Mutating a helical minibinder against a DddA-like deaminase toxin

The target, a DddA-like double-stranded DNA deaminase toxin from Pseudonocardiaceae, or possibly one domain of it: MGYRAKLDNPWPYGRPLQGWRLGDTGEQGDQELASGTTLTSGQIDPAYTAAVQRARELGLARGGFVPDIARHIEIKQASTMSAGETRSIVIGKDPCGIDPVTNVSCHRFLRYFLPPDATLIVYGPQGEPYRYEGKRTS

The starting minibinder, 91 residues long: SELERISRDLDALIREYDRAGGDRRAYRRVRRKLMRLADRFEAVVREYEVKAAAGEIDEVARGQIESIRRRGSRLINALAFAILEDRARNQ

A model of the two together, with the target as the first chain:
């Protein structure tokens, strides 16, 4: 499935990574996605709150100490998904940790943040899909 | 102050992590210590928040809290790989 995200625009240095949720046919949806802990309004991003809660359940967070990956678009998306849901997104960088040198990565941890039977498909800037599946219950 | 002690203890844990060089046993030790440090930190943050809500703003403490939060979060992030990799290996 092809898509027409804004993949040809380089991210300015110092700005949060951006992305888009895709529709069923791969078209760009109206939901813009951003990395970080807050919305542009300054309010706490509910997706970040969900990611932190999931990290705590996994034993990856304690008190005020939380993994940086909880701020990543793909982790926040996974943490807001429903069991059995399939969702597609495009982001302006490959999922972090595709490079084997990186110790902490969304690529390696994302499946643990997904609810059961959920599937997240992440398209990077070159259009290559990365598929992540939560625990299968059937 | 307790914040100063937590900050020093956290720096020591970061050094312990840096010396571990991939040793899973060492990473588990650092994680255990970090969890206990996180509990101490949460208690101090809670005390600060009660005072701040009553109008008692301690800017030095606020700065220390932010610094500790950043460094502790970076360390737990670095340990996250070892925690999940260890689970995968044991399955």
């Amino acid at each position: 499935m092809g898509y027409r995200a804004k993949l040809d625009n380089p991210w300015p240095y110092g700005r949060p990574l951006q992305g888009w949720r895709l529709g069923d046919t791969g078209e760009q949806g109206d939901q813009e996605l951003a990395s970080g802990t807050t919305l542009t309004s300054g309010q706490i991003d509910p997706a970040y709150t969900a990611a932190v809660q999931r990290a705590r359940e996994l034993g990856l967070a304690r008190g005020g100490f939380v993994p940086d990956i909880a701020r990543h678009i793909e982790i926040k998306q996974a943490s807001t998904m429903s069991a059995g849901e399939t969702r597609s997104i495009v982001i302006g960088k490959d999922p972090c940790g595709i490079d084997p040198v990186t110790n902490v990565s969304c690529h390696r941890f994302l499946r643990y943040f997904l609810p059961p039977d959920a599937t997240l498909i992440v398209y990077g800037p070159q259009g290559e899909p990365y598929r992540y599946e939560g625990k299968r219950t059937s | 102050s307790e914040l100063e002690r937590i900050s020093r203890d956290l720096d020591a844990l970061i050094r312990e992590y840096d010396r571990a060089g991939g040793d899973r046993r060492a990473y588990r030790r650092v994680r255990r210590k970090l969890m206990r440090l996180a509990d101490r930190f949460e208690a101090v943050v809670r005390e600060y928040e009660v005072k701040a809500a009553a109008g008692e703003i301690d800017e030095v403490a606020r700065g220390q809290i932010e610094s500790i939060r950043r460094r502790g979060s970076r360390l737990i992030n670095a340990l996250a790989f070892a925690i999940l990799e260890d689970r995968a290996r044991n399955q």

The site is a loop of the target presenting Leu60, Arg62, Phe65 and Pro67, together with a helix bearing Arg108, Phe109 and Tyr112. The binder's helix 2 lies against target Arg62 and Phe65, while its helix 3 runs along the loop to reach target Phe109 and Tyr112. Every structure and binding outcome here is computed rather than measured. Each design is made from, and compared with, the best so far, called the template.

(1) Alanine in place of the binder's Leu34, arginine in place of Met35 and tryptophan in place of Glu42 are predicted to compromise binding severely. In the template's helix 2, Leu34 rests on target Phe65, Met35 lies along target Arg62, and Glu42 grazes target Gly63. The mutant cannot be placed reliably, so charge repulsion from the arginine and crowding by the tryptophan are only guesses.

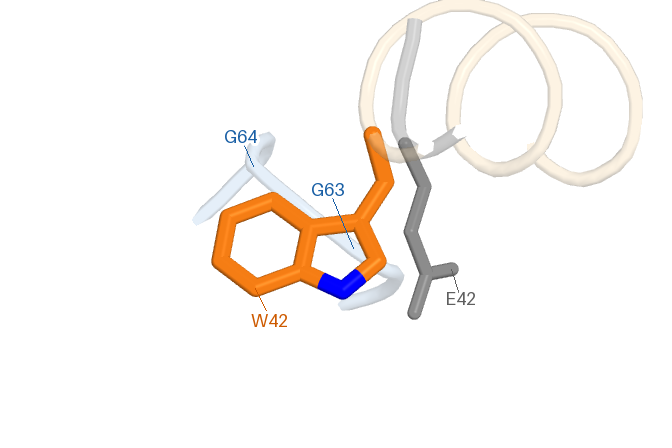
Tryptophan in place of Glu42 near target Gly63 and Gly64, with the old side chain gray, the new one orange and target residues blue. Each close-up shows one of several predicted models, with close polar atoms joined by dashes; the discussion ignores those that don't recur across predictions.

(2) What histidine in place of Arg31 and valine in place of Leu34 produce is tighter predicted binding, and this becomes the template. Arg31 only brushes target Gly59, whereas His31 hydrogen-bonds to its backbone, and Val34 keeps the contact with target Phe65. On helix 3, packing rearranges and Glu85 gains a salt bridge to target Arg108. The new polar bonds may explain the gain, though neither mutation is tested alone.

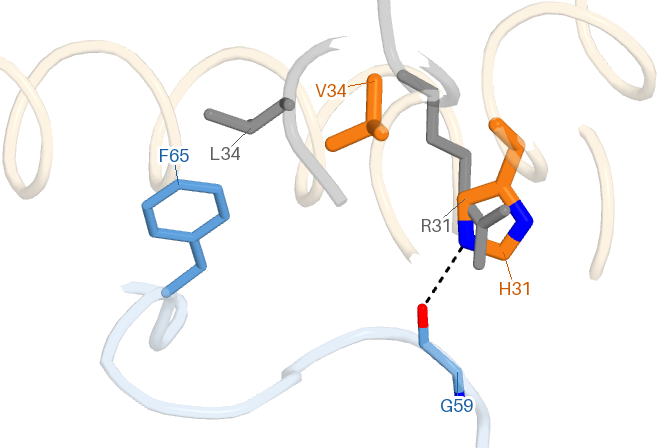
Valine in place of Leu34 and histidine in place of Arg31, with target Gly59 and Phe65.

(3) Our model suggests that serine in place of Ala88 and asparagine in place of Gln91 leave recognition about the same, so the template stays. Near the end of helix 3, Ala88 rests on target Tyr112, which serine only skims, and neither residue at binder position 91 holds a contact. The binder's Glu85 loses its salt bridge at little apparent cost.

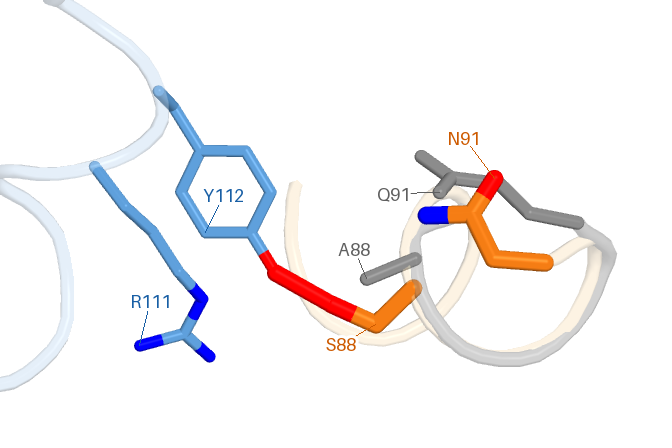
Serine in place of Ala88 and asparagine in place of Gln91, with target Arg111 and Tyr112 and the old binder laid onto the new pose.

(4) Leucine in place of both Ala38 and Ile76, with lysine in place of Gln91, appears in the prediction to compromise binding badly. In the template, Ala38 sits against target Arg62 and Phe65, and Ile76 meets that same ring. Leucine may not fit where a methyl group does, but there is no trustworthy mutant complex to inspect.

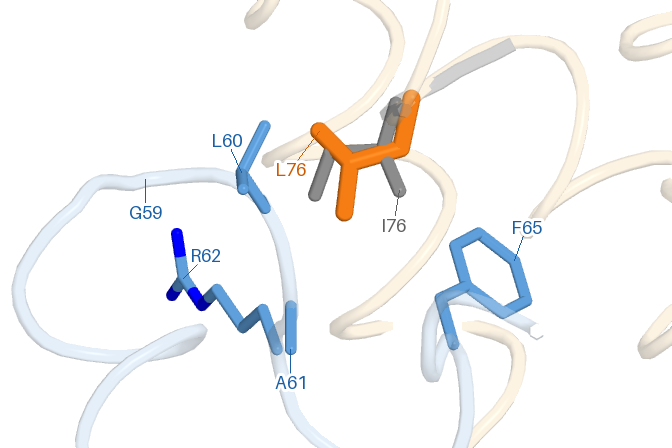
Leucine in place of Ile76, with target Leu60, Ala61, Arg62 and Phe65.

(5) What isoleucine in place of both Phe41 and Phe81 gives is tighter computed binding, and both are carried forward. Ile41 keeps helix 2 against target Phe65. On helix 3, Ile81 retains target Phe109 and trades target Leu60 and Val104 for Arg108, while the binder's Arg69 settles onto target Gly64 and Phe65. Smaller hydrophobic side chains may let the helices seat better.

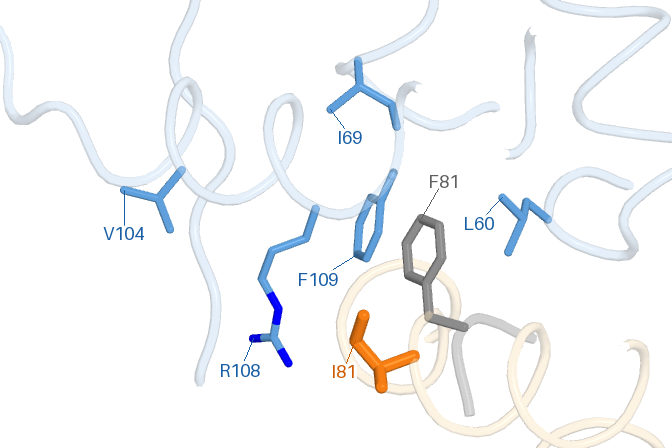
Isoleucine in place of Phe81, with target Leu60, Val104, Arg108 and Phe109.

(6) The model suggests that glutamine in place of Asn77 hardly affects recognition, and it is not kept. This helix 3 position still touches target Pro67, and the longer amide also reaches target Val104, which seems to add little.

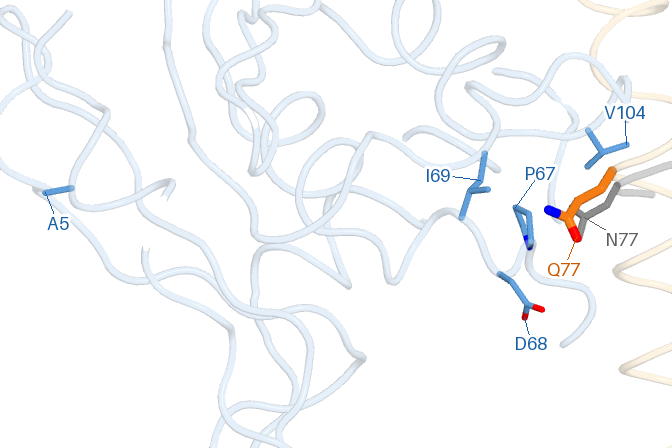
Glutamine in place of Asn77, with target Pro67, Ile69 and Val104.

(7) Leucine in place of Ala38 and methionine in place of Ile81 are expected to compromise binding severely. No dependable arrangement emerges to show what becomes of Ala38's contacts with target Arg62 and Phe65, or Ile81's with target Arg108 and Phe109. Leu38 is shared with design 4, making bulk there the likelier cause.

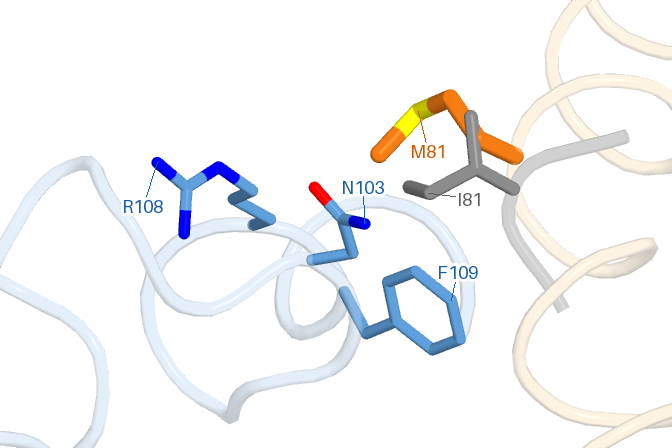
Methionine in place of Ile81, with target Asn103, Arg108 and Phe109.

(8) What glutamate in place of Asp9 and phenylalanine in place of Asn77 produce is essentially unaltered predicted binding, so the template stands. Position 9, on helix 1, has no lasting contact either way. Phe77 keeps target Pro67 and adds target Leu60 and Ile69. An aromatic ring suits that hydrophobic patch, and the contacts do not explain why nothing is gained.

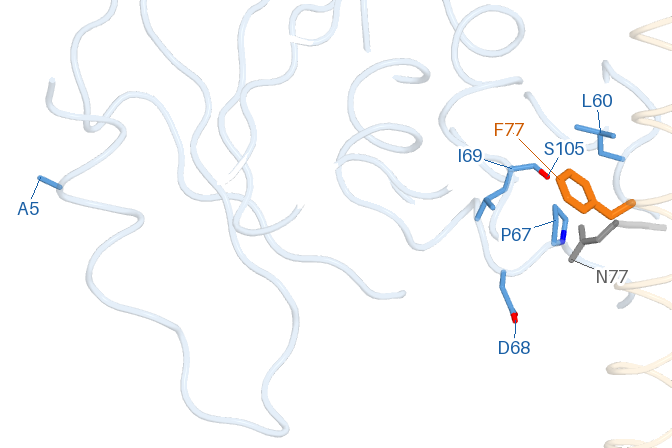
Phenylalanine in place of Asn77, with target Leu60, Pro67 and Ile69.

(9) Our model suggests that alanine in place of Ser73 and glutamine in place of Leu84, both on helix 3, greatly hinder recognition. Ala73 touches target Phe65 but lacks the hydroxyl that bonds to the backbone of target Val66. Leu84 nestles among target Leu58, Leu60, Phe109 and Tyr112, whereas glutamine packs against only Phe109 and hydrogen-bonds to the Leu58 backbone. Either the lost serine bond or a polar amide on a greasy surface could be responsible.

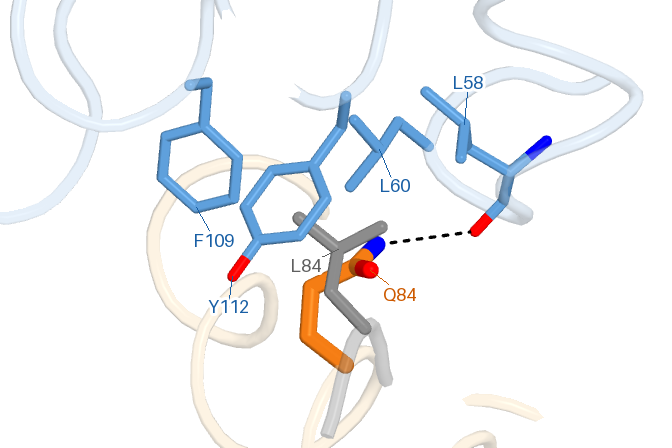
Glutamine in place of Leu84, with target Leu58, Leu60, Phe109 and Tyr112.

(10) Arginine in place of His31 and glutamine in place of Ile76 are predicted to compromise binding heavily. Arginine gives up the hydrogen bond to the backbone of target Gly59. Gln76 bonds there instead and keeps target Leu60, but loses isoleucine's contact with target Phe65. The binder shifts and its Leu84 leaves target Leu58, suggesting that the replacement bond cannot make up for the losses.

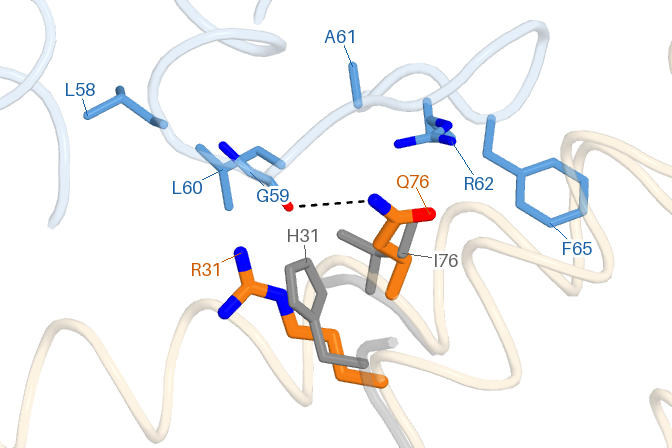
Glutamine in place of Ile76 and arginine in place of His31, with target Gly59, Leu60 and Phe65.

(11) What leucine in place of Ile76, phenylalanine in place of Asn77 and glutamate in place of Ala88 yield is tighter modelled binding, and this is the new template. Leu76 adds target Ala61 to Leu60 and Phe65, and Phe77 spreads from target Pro67 onto Leu60, Ile69 and Phe109. Where Ala88 has no stable contact, Glu88 forms a salt bridge with target Arg111 and a hydrogen bond to target Tyr112. The binder's Leu84 loses some packing. Since Phe77 brings no gain in design 8, the other mutations, or the combination, probably matter.

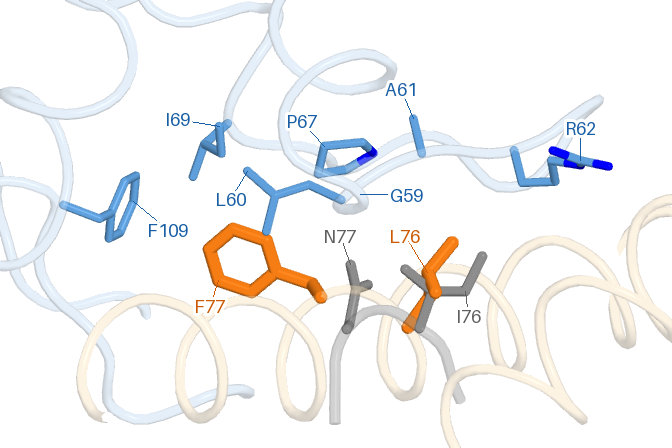
Phenylalanine in place of Asn77 and leucine in place of Ile76, with target Leu60, Ala61, Pro67, Ile69 and Phe109.

(12) The model suggests that serine in place of Arg69, valine in place of Phe77 and phenylalanine in place of Glu88 strongly hinder recognition. Ser69 swaps packing for a hydrogen bond to the backbone of target Gly64, and Val77 loses target Pro67, Ile69 and Phe109. Phe88 abandons the salt bridge for the hydrophobic patch around target Leu58 and Tyr112. The binder moves, and its His31 and Glu42 lose their bonds to the target backbone, so the new contacts seem to cost the established fit.

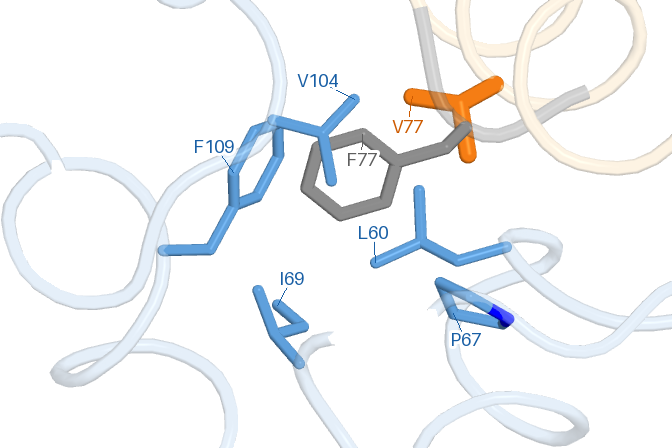
Valine in place of Phe77, with target Leu60, Pro67, Ile69, Val104 and Phe109.

(13) Glycine in place of Ala38 appears neutral in the prediction, and alanine stays. The methyl's contacts with target Arg62 and Phe65 give way to a hydrogen bond between the binder's backbone and that of target Gly64. Neighbours on helix 2 gain packing while the binder's Glu42 and Arg69 lose contacts, apparently an even trade.

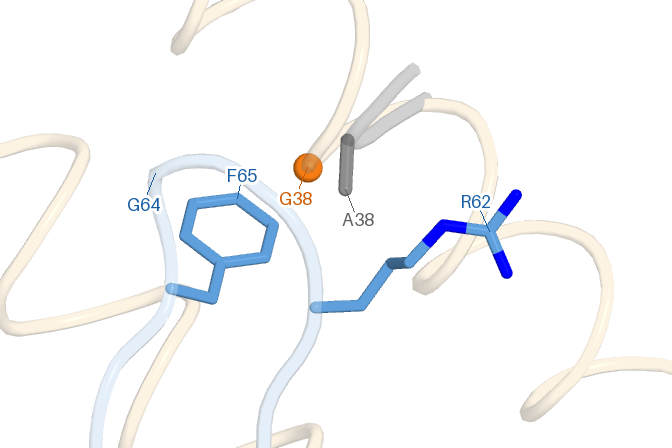
Glycine in place of Ala38, with target Arg62, Gly64 and Phe65.

(14) What tyrosine in place of both Ile81 and Glu85 produces is weaker predicted binding. Tyr81 keeps target Phe109 but loses Leu60. Tyr85 exchanges the salt bridge to target Arg108 for a bond to the target's Leu58 backbone and contact with its Leu60, Phe109 and Tyr112. The binder's His31 loses its hydrogen bond, so the large rings may unsettle the fit against the loop.

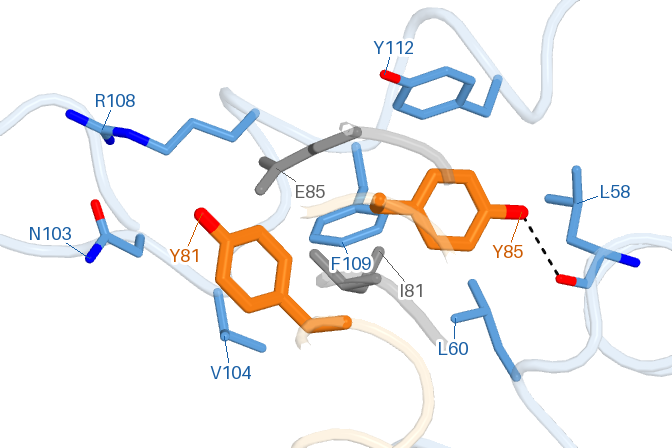
Tyrosine in place of Glu85 and Ile81, with target Leu58, Leu60, Arg108, Phe109 and Tyr112.

(15) Our model suggests that leucine in place of Ile68 and valine in place of Ala80, both on helix 3, hinder recognition. Leu68 scarcely reaches target Phe65, on which isoleucine rests. Val80 adds target Gly59 to alanine's contact with target Leu60, yet His31 again loses its bond and Leu84 leaves target Leu58. Valine may be wedging the loop away, although Leu68 could share the blame.

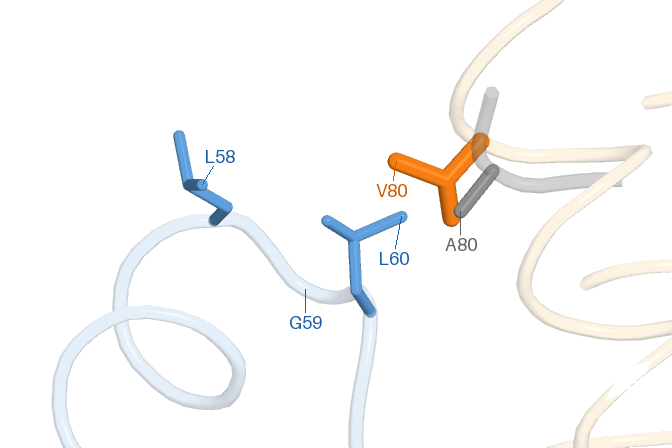
Valine in place of Ala80, with target Leu58, Gly59 and Leu60.

(16) Glycine in place of Ala80 is predicted to boost binding, and it is kept. Alanine presses on target Leu60, whereas glycine only grazes target Gly59 and Leu60, and the binder's Leu84 regains that leucine. Glycine usually costs helix stability, but here removing the methyl plausibly makes room for the loop, which also fits the result with valine.

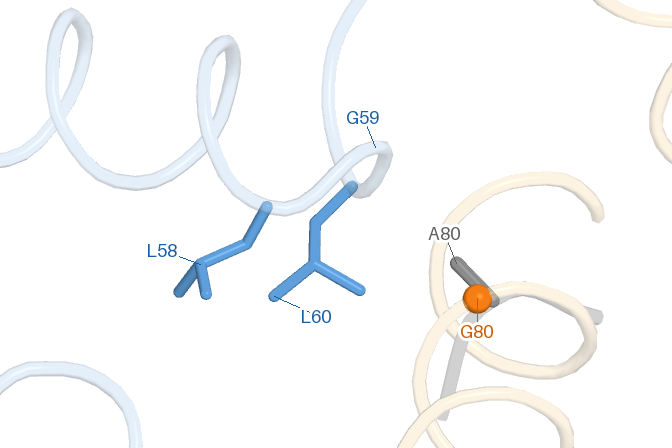
Glycine in place of Ala80, with target Leu58, Gly59 and Leu60.

Design 16 is the best overall, predicted to be far better than the start and with a confidently modelled interface. It carries the new residues His31, Val34, Ile41, Leu76, Phe77, Gly80, Ile81 and Glu88.

Its sequence: SELERISRDLDALIREYDRAGGDRRAYRRVHRKVMRLADRIEAVVREYEVKAAAGEIDEVARGQIESIRRRGSRLLFALGIAILEDRERNQ

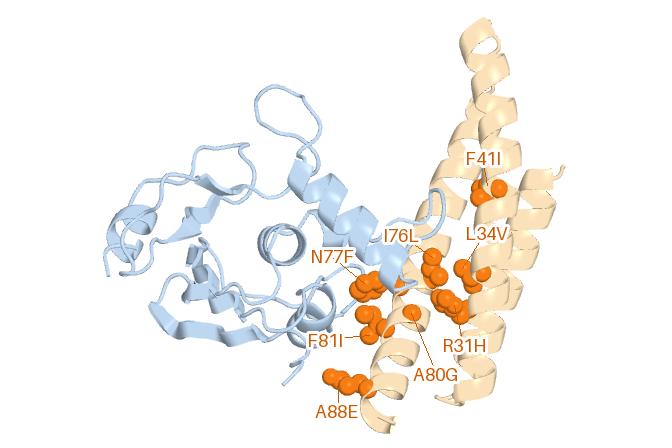
The final complex, with the target pale blue, the binder pale orange and side chains that differ from the start as orange spheres.

The predictions favor a binder that surrounds target Phe65 with aliphatic side chains, here Val34, Ala38, Ile41, Ile68 and Leu76, and covers the surface around target Leu60 with hydrophobic ones, here Phe77, Ile81 and Leu84. They favor hydrogen bonds from the binder's His31, Glu42 and Ser73 to the loop's backbone, and acidic Asp39, Glu85 and Glu88 opposite target Arg62, Arg108 and Arg111 respectively. Most of these preferences are inferred from contacts and combined mutations, since only Gly80 is shown to help by itself.

They also favor leaving the loop room, with glycine at binder position 80 and alanine or glycine at 38. The changes to avoid, judging from the designs that contain them, are bulk at those positions, glutamine at 76 or 84, and aromatic rings replacing the glutamates at 85 and 88. Added contacts seem a poor bargain when they displace the hydrogen bonds to the target's loop.